A phenylalanine at the end of a helix, flanked by alanines and a leucine, marks this site on hydroxymethylpyrimidine/phosphomethylpyrimidine kinase, with several arginines around the rim. The binder is a 113-residue nanobody. All structures and binding effects here are computed predictions, and none was measured.

Target sequence: MTAPTPPVTPPLVLTVAGSDSGGGAGIQADLKTMLALGTHGMSVLTAVTAQNSRGVQGAWELPVEAVRAQYRSVVDDIGVQAVKTGMLSSAELVETVAELLAGTDAPAVVDPVGVSKHGDALLASSALESVRTRLLPVATVATPNLDEVAQLTGVRVDDETDLRRAAAAVLAFGPRWALIKGGHLAGDAVDLLTDGSEEHWLRAPRLDNRHTHGTGCTLASAVACGLAKGQSVPVAVRAAKEYVTGAITAGFPLGGGIGPVDHGWALGE

Starting nanobody: QVQLVESGGGLVQPGRSLRLSCAASGYTLSGRVVAWYRQAPGKQRELVASIASFDVTFYADSVKGRFTISRDNGKNTVYLQMNSLKPEDTAVYYCNVRGREYWGQGTQVTVSS

Co-folded model of the target and the binder:
Amino acid sequence: MTAPTPPVTPPLVLTVAGSDSGGGAGIQADLKTMLALGTHGMSVLTAVTAQNSRGVQGAWELPVEAVRAQYRSVVDDIGVQAVKTGMLSSAELVETVAELLAGTDAPAVVDPVGVSKHGDALLASSALESVRTRLLPVATVATPNLDEVAQLTGVRVDDETDLRRAAAAVLAFGPRWALIKGGHLAGDAVDLLTDGSEEHWLRAPRLDNRHTHGTGCTLASAVACGLAKGQSVPVAVRAAKEYVTGAITAGFPLGGGIGPVDHGWALGE
Amino acid sequence: QVQLVESGGGLVQPGRSLRLSCAASGYTLSGRVVAWYRQAPGKQRELVASIASFDVTFYADSVKGRFTISRDNGKNTVYLQMNSLKPEDTAVYYCNVRGREYWGQGTQVTVSS
């Protein structure tokens, strides 16, 4: 090789999510994941949290016009090749983000992180309805864990037939693919990825590291990175699962509570 | 060549019923996720009802108890029975097959006195 390769713009990935001041989840985890996976990460901040290893001490949702302005600043000048959504805590915010995604010609990974339940059950109920009817229909991949499946669908999972039923219930909301995370069958972690036609079972050994903060955000962002690179959904999901397994294995203590996954575990290799 | 053809729309008074049909040719609907969406003028398209494998169904809260989705695999057709229609149900209704992104051309439903 006698000549340098010209600079190439990396794949462009946008996270639409809340912050985590402790750095283990939220847009912090998303941007670290995007950097680690060779993409240019960008963010639309939907909420600010005061958060550490022990939990969330405060949360401040941004106005929808601020969310819309950030999104348009990115899309109208820089563009995007994949979008990941995280925490969306109100119906108005869910509907605004769904509208923005519907107008964007890029795949969307929807991590349907549970909506806030503190102090307003009616608002939480309307936010869930907006997730079901507005946000999930525009998703390329929805990535609920089992608690989120139960919240969205009422399906509880004990076996592989239950995982298929959970996936069918999630697909009924209209995403192109459902990735149901975290079923435990025969002692291993078992995920099901399906579009209603294909089934992809992802099995991994149980990991015994307790420092797992940010796992869901990291997986969803890693999938979005693969999609931005032009990978098919099954390929992106398998690669993301492998990356996240390494990140969990290398998870480390911080503070007195639960430490994060190591988003940078592969950078020294 | 895959086609989805919606039919059964029309103008009805509030409180009446309509049955929409989505007939598919060139593609088998059995076991697939088939959905009804609607779009009113100036509004975003929204999911109304869907049917997936294991006959798992979903209904938007605004139509729950009034609308029923069903599938006839022998006719390769999905139906939306719409009872107790309200003016806010006025929209173009679209049939969609998820995963393959097949869409019909839509059928107009208008509910007014």

Numbering runs sequentially along each chain and follows no antibody scheme. In the starting model, the binder's CDR2 lies along the target helix running from R164 to F173. Binder framework residues touch target P137, and CDR3 reaches the loop bearing target R176.

## Mutant 1: two CDR2 positions

A52->V/F58->L is predicted to weaken binding greatly. In the starting design, binder A52 rests on target A168, and binder F58 lies against target R132, T133, A172 and F173. The mutant cannot be placed with confidence. Valine may crowd the helix, or leucine may cover too little of the surface under the ring, but the two effects cannot be separated.

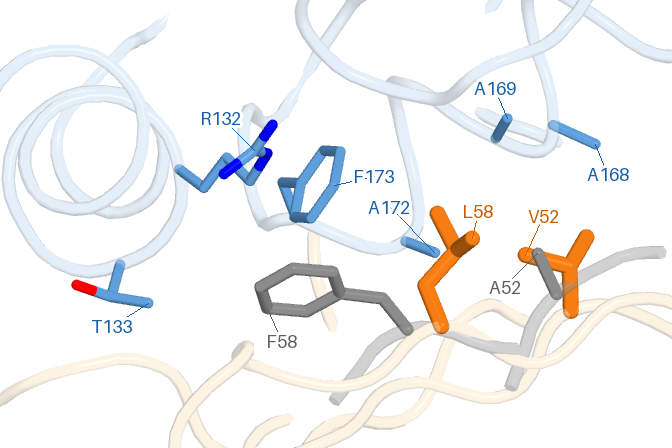
F58->L and A52->V near target R132, T133, A168, A172 and F173, with old side chains gray, new ones orange and target residues blue. The close-ups each come from a single predicted structure, whose polar contacts are dashed; the text follows the consensus of the predictions, so the two can differ.

## Mutant 2: position 50

With S50->R, predicted affinity is much lower. Binder S50, in CDR2, sits against target A172 and hydrogen-bonds to its backbone. No reliable complex emerges with arginine, which suggests that a long, charged side chain does not fit where a small hydroxyl meets the helix.

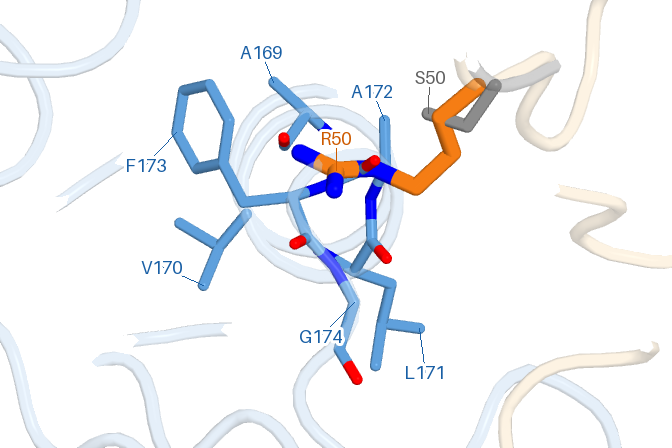
S50->R laid onto the earlier pose, beside target L171, A172, F173 and G174.

## Mutant 3: position 53

S53->F makes predicted binding much stronger. The binder's CDR2 serine only grazes target A168, whereas phenylalanine covers target R164, A168 and L171. The ring probably buries a nonpolar stretch of helix that serine leaves exposed. That apparently outweighs two lost contacts, binder L47 with target P137 and binder F58 with target R132. This mutant becomes the best design so far.

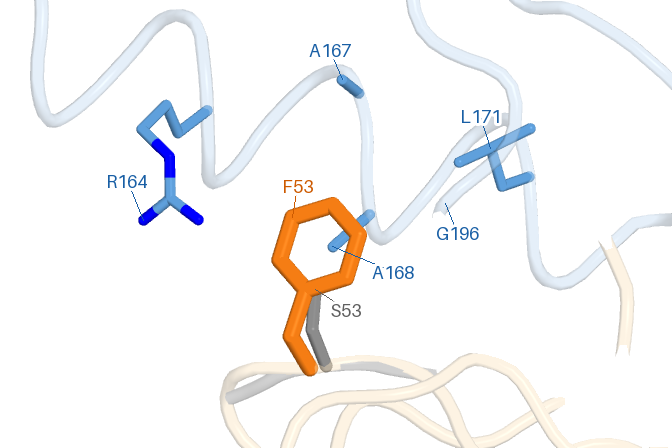
S53->F among target R164, A167, A168, L171 and G196.

## Mutant 4: all three loops

G31->L/F58->M/R98->M ranks far worse than the best design so far. Before the edits, binder G31 in CDR1 skims target G196, and binder F58 contacts target T133, A172 and F173. Binder R98 in CDR3 hydrogen-bonds to the backbone of target G174, while lying near the like charge of target R176. The mutant has no dependable pose, so any relief from removing that charge cannot be told apart from the cost of the other changes.

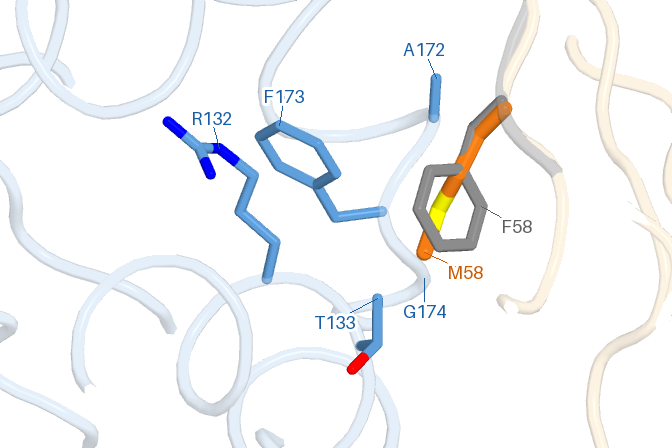
F58->M laid onto the earlier pose, near target R132, T133, A172 and F173.

## Mutant 5: positions 53 and 99

By the model, F53->Y/G99->I is much less likely to bind. Binder Y53 keeps target A168 and L171, loses R164 and gains G196. In CDR3, binder I99 presses on target D195 and S197, which glycine hardly reaches. The framework also gains contacts, including a salt bridge from binder E46 to target R134. These contacts do not explain the drop, though a poorly accommodated hydroxyl or a stiffer CDR3 could contribute.

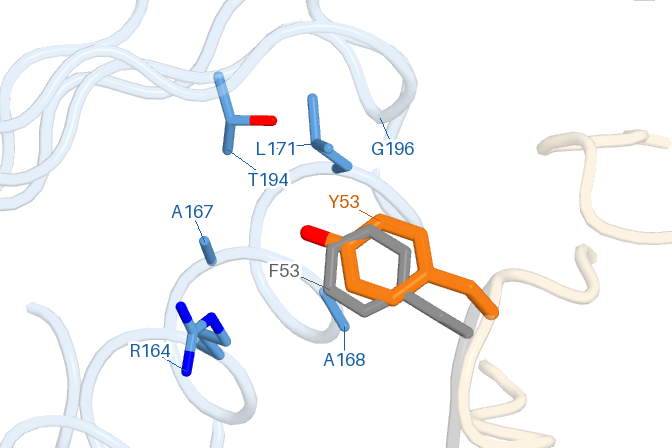
F53->Y with target R164, A168, L171 and G196.

## Mutant 6: position 58

F58->Y lowers predicted affinity sharply. Binder F58 lies on target T133, A172 and F173, and adding one hydroxyl leaves the model without a trustworthy placement. The position seems sensitive in this background, although no specific clash can be identified.

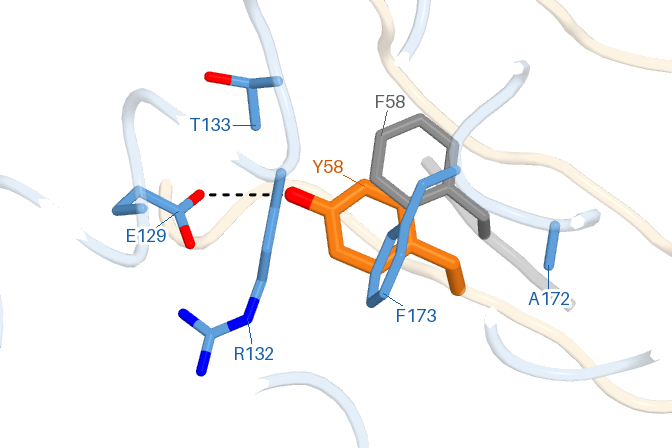
F58->Y beside target E129, R132, T133, A172 and F173.

## Mutant 7: positions 32 and 100

R32->S/R100->A is predicted to weaken binding substantially. Both binder arginines are peripheral: R32 in CDR1 brushes target G196 and S197, and R100 in CDR3 brushes S197. Such light contacts do not account for the uncertain pose that follows. One or both may help to shape the binder's loops.

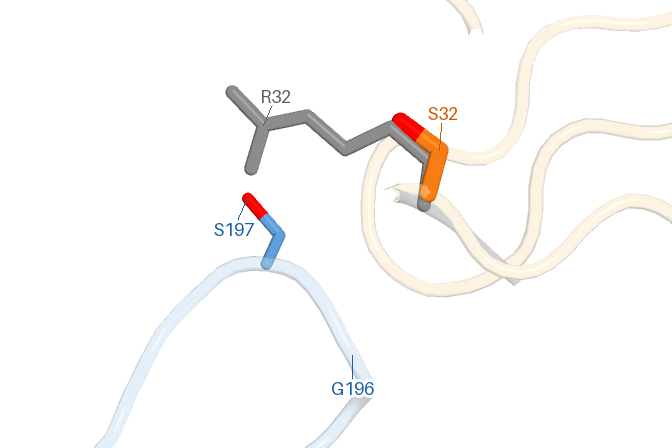
R32->S laid onto the earlier pose, near target G196 and S197.

## Mutant 8: positions 52, 58 and 98

For A52->H/F58->G/R98->M, predicted binding is far weaker. Histidine adds bulk where binder A52 meets target A168, and glycine removes the ring from target T133, A172 and F173. Methionine cannot make the side-chain hydrogen bond that binder R98 gives to target G174. The model settles on no convincing complex, and any of the three edits could be responsible.

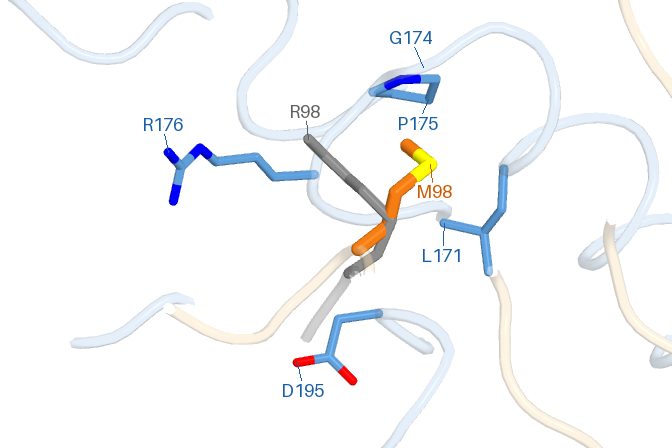
R98->M laid onto the earlier pose, near target G174, P175 and R176.

## Mutant 9: positions 58 and 98

F58->Y/R98->N ranks better, and both edits are carried forward. The pose shifts, with binder Y58 hydrogen-bonding to target E129 and lying against R132, T133 and F173. Binder N98 gives up the bond to target G174 and only just reaches target R176. In the framework, binder Y37 gains target P137, and binder Q44 gains target E99 and R134.

This mutant differs from mutant 6 only by R98->N, so that edit makes the difference when tyrosine is present. Removing a positive charge beside target R176 plausibly lets the binder settle differently.

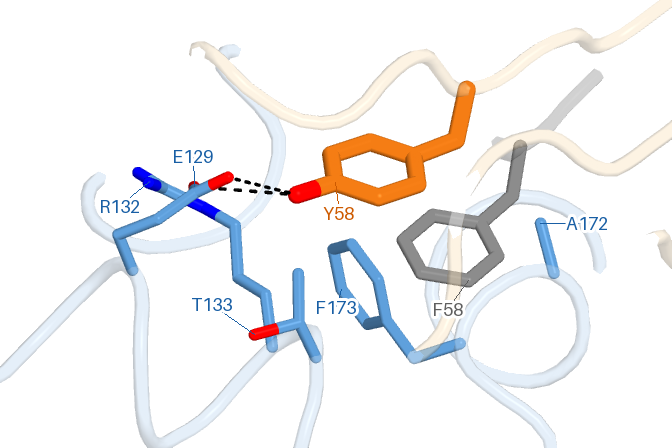
F58->Y with target E129, R132, T133, A172 and F173.

## Mutant 10: positions 32, 98 and 100

R32->Q/N98->D/R100->E is far less likely to bind, by the model, than the best design so far. In that design, binder R100 touches target V138 and hydrogen-bonds to its backbone, while binder R32 and N98 make only glancing contacts. An acid near target R176 might seem attractive, but the mutant yields no credible pose. Glutamate cannot replace arginine as a hydrogen-bond donor, and three acids close together in CDR3, counting E101, may repel one another.

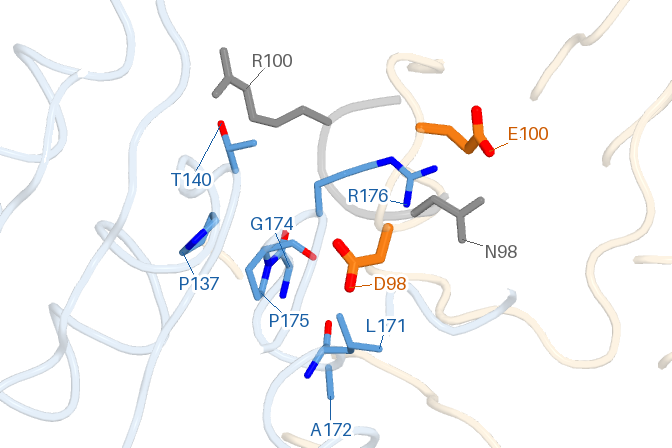
R100->E and N98->D laid onto the earlier pose, near target P137, G174 and R176.

## Mutant 11: positions 54 and 101

F54->Y/E101->Q leaves predicted affinity about the same, and neither edit is kept. In CDR2, binder Y54 lies on target R164 and R165 just as phenylalanine does. In CDR3, binder Q101 loses the salt bridge to target R176. That bridge appears dispensable here, unless the tyrosine offsets its loss.

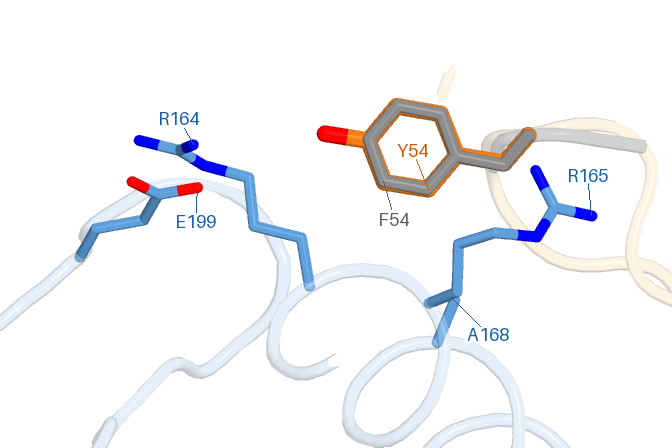
F54->Y beside target R164, R165 and A168.

## Mutant 12: positions 31, 54 and 58

G31->N/F54->D/Y58->F is predicted to strengthen binding, and becomes the best design so far. Binder D54 exchanges ring contacts with target R164 and R165 for a salt bridge to R164. Binder F58 loses the hydrogen bond to target E129 but keeps R132, T133 and F173. Binder N31, like glycine, scarcely meets target G196.

Elsewhere, binder L47, A52 and F53 gain target P137, A172 and R164 respectively, while binder Q44 loses target R134. The new charge pairing is an appealing explanation, but no edit is tested alone.

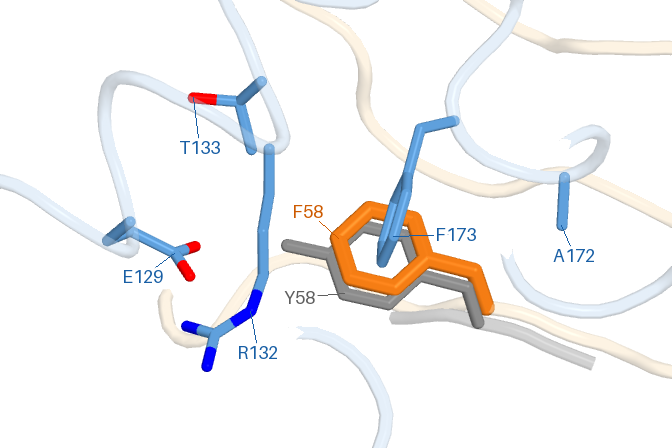
Y58->F near target E129, R132, T133, A172 and F173.

## Mutant 13: positions 53 and 58

With F53->I/F58->I, predicted affinity falls steeply. Binder F53 spans target R164, A167, A168, L171 and G196, and binder F58 covers target R132, T133 and F173. The double isoleucine mutant has no well-defined pose. Since isoleucine is also hydrophobic, the reach or flat shape of a ring probably matters at one or both positions.

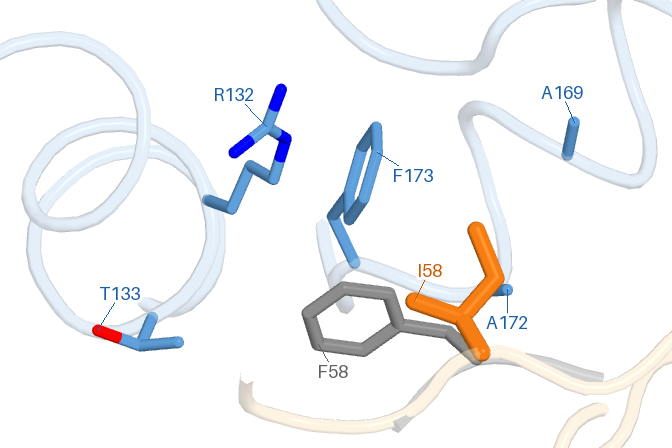
F58->I laid onto the earlier pose, near target R132, T133, A172 and F173.

## Mutant 14: positions 32, 54 and 58

R32->K/D54->N/F58->G ranks much worse. Lysine keeps the charge of binder R32, which lightly touches target S197. Asparagine removes the charge that pairs binder D54 with target R164, and glycine strips the ring from target R132, T133 and F173. The mutant's placement is unreliable. Losing the ring is the most drastic change, though its share is unknown.

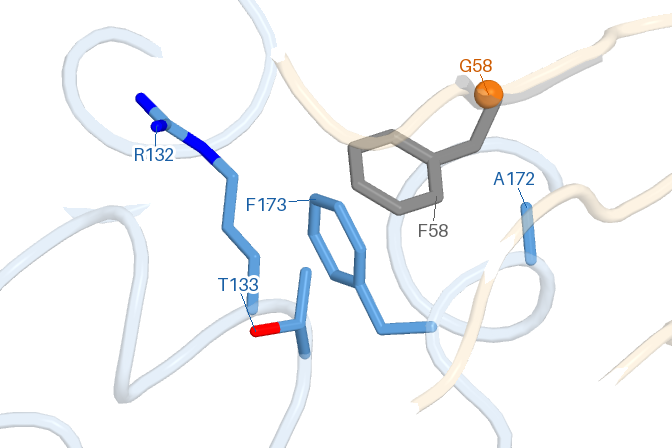
F58->G laid onto the earlier pose, near target R132, T133, A172 and F173.

## What the target wants

The best design overall is mutant 12, which carries G31->N/S53->F/F54->D/R98->N relative to the start. It ranks far better than the starting nanobody, and its interface is predicted with confidence.

Final nanobody: QVQLVESGGGLVQPGRSLRLSCAASGYTLSNRVVAWYRQAPGKQRELVASIAFDDVTFYADSVKGRFTISRDNGKNTVYLQMNSLKPEDTAVYYCNVNGREYWGQGTQVTVSS

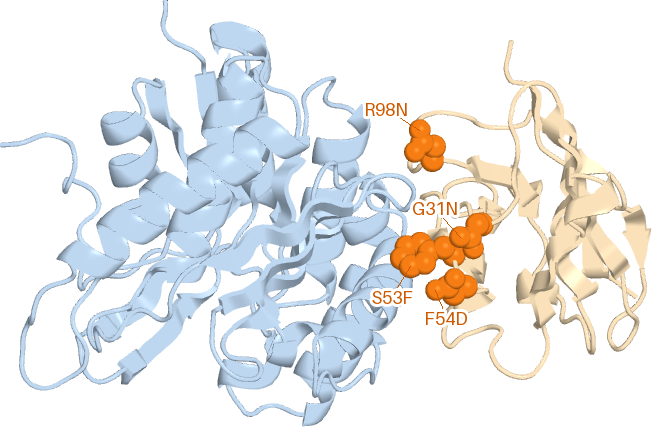
The whole final complex, with the target pale blue, the binder pale orange and side chains that differ from the start as orange spheres.

The predictions favor two aromatic rings in CDR2. Phenylalanine at binder position 53, over target A168 and L171, has the clearest support from a single edit. At binder position 58, beside target F173, phenylalanine serves well, and tyrosine does so only alongside N98. Every mutant with a nonaromatic residue there ranks far worse, though each also carries other edits.

Along the same target helix, the model favors keeping binder S50 and A52 small, with S50 bonded to the backbone of target A172. At the arginine-rich rim, it favors an acid at binder position 54 facing target R164 and a neutral asparagine at 98 near target R176, both supported only in combination with other edits. The salt bridge from binder E101 seems less important.

The framework completes the modelled interface: binder Y37 and L47 rest on target P137, L47 makes a backbone hydrogen bond to target T133, and binder E46 pairs with target R134. These positions are never varied. The predictions argue against bulk at binder positions 50 and 52, against losing the rings, and for caution in replacing binder R32 or R100, even where their contacts look slight.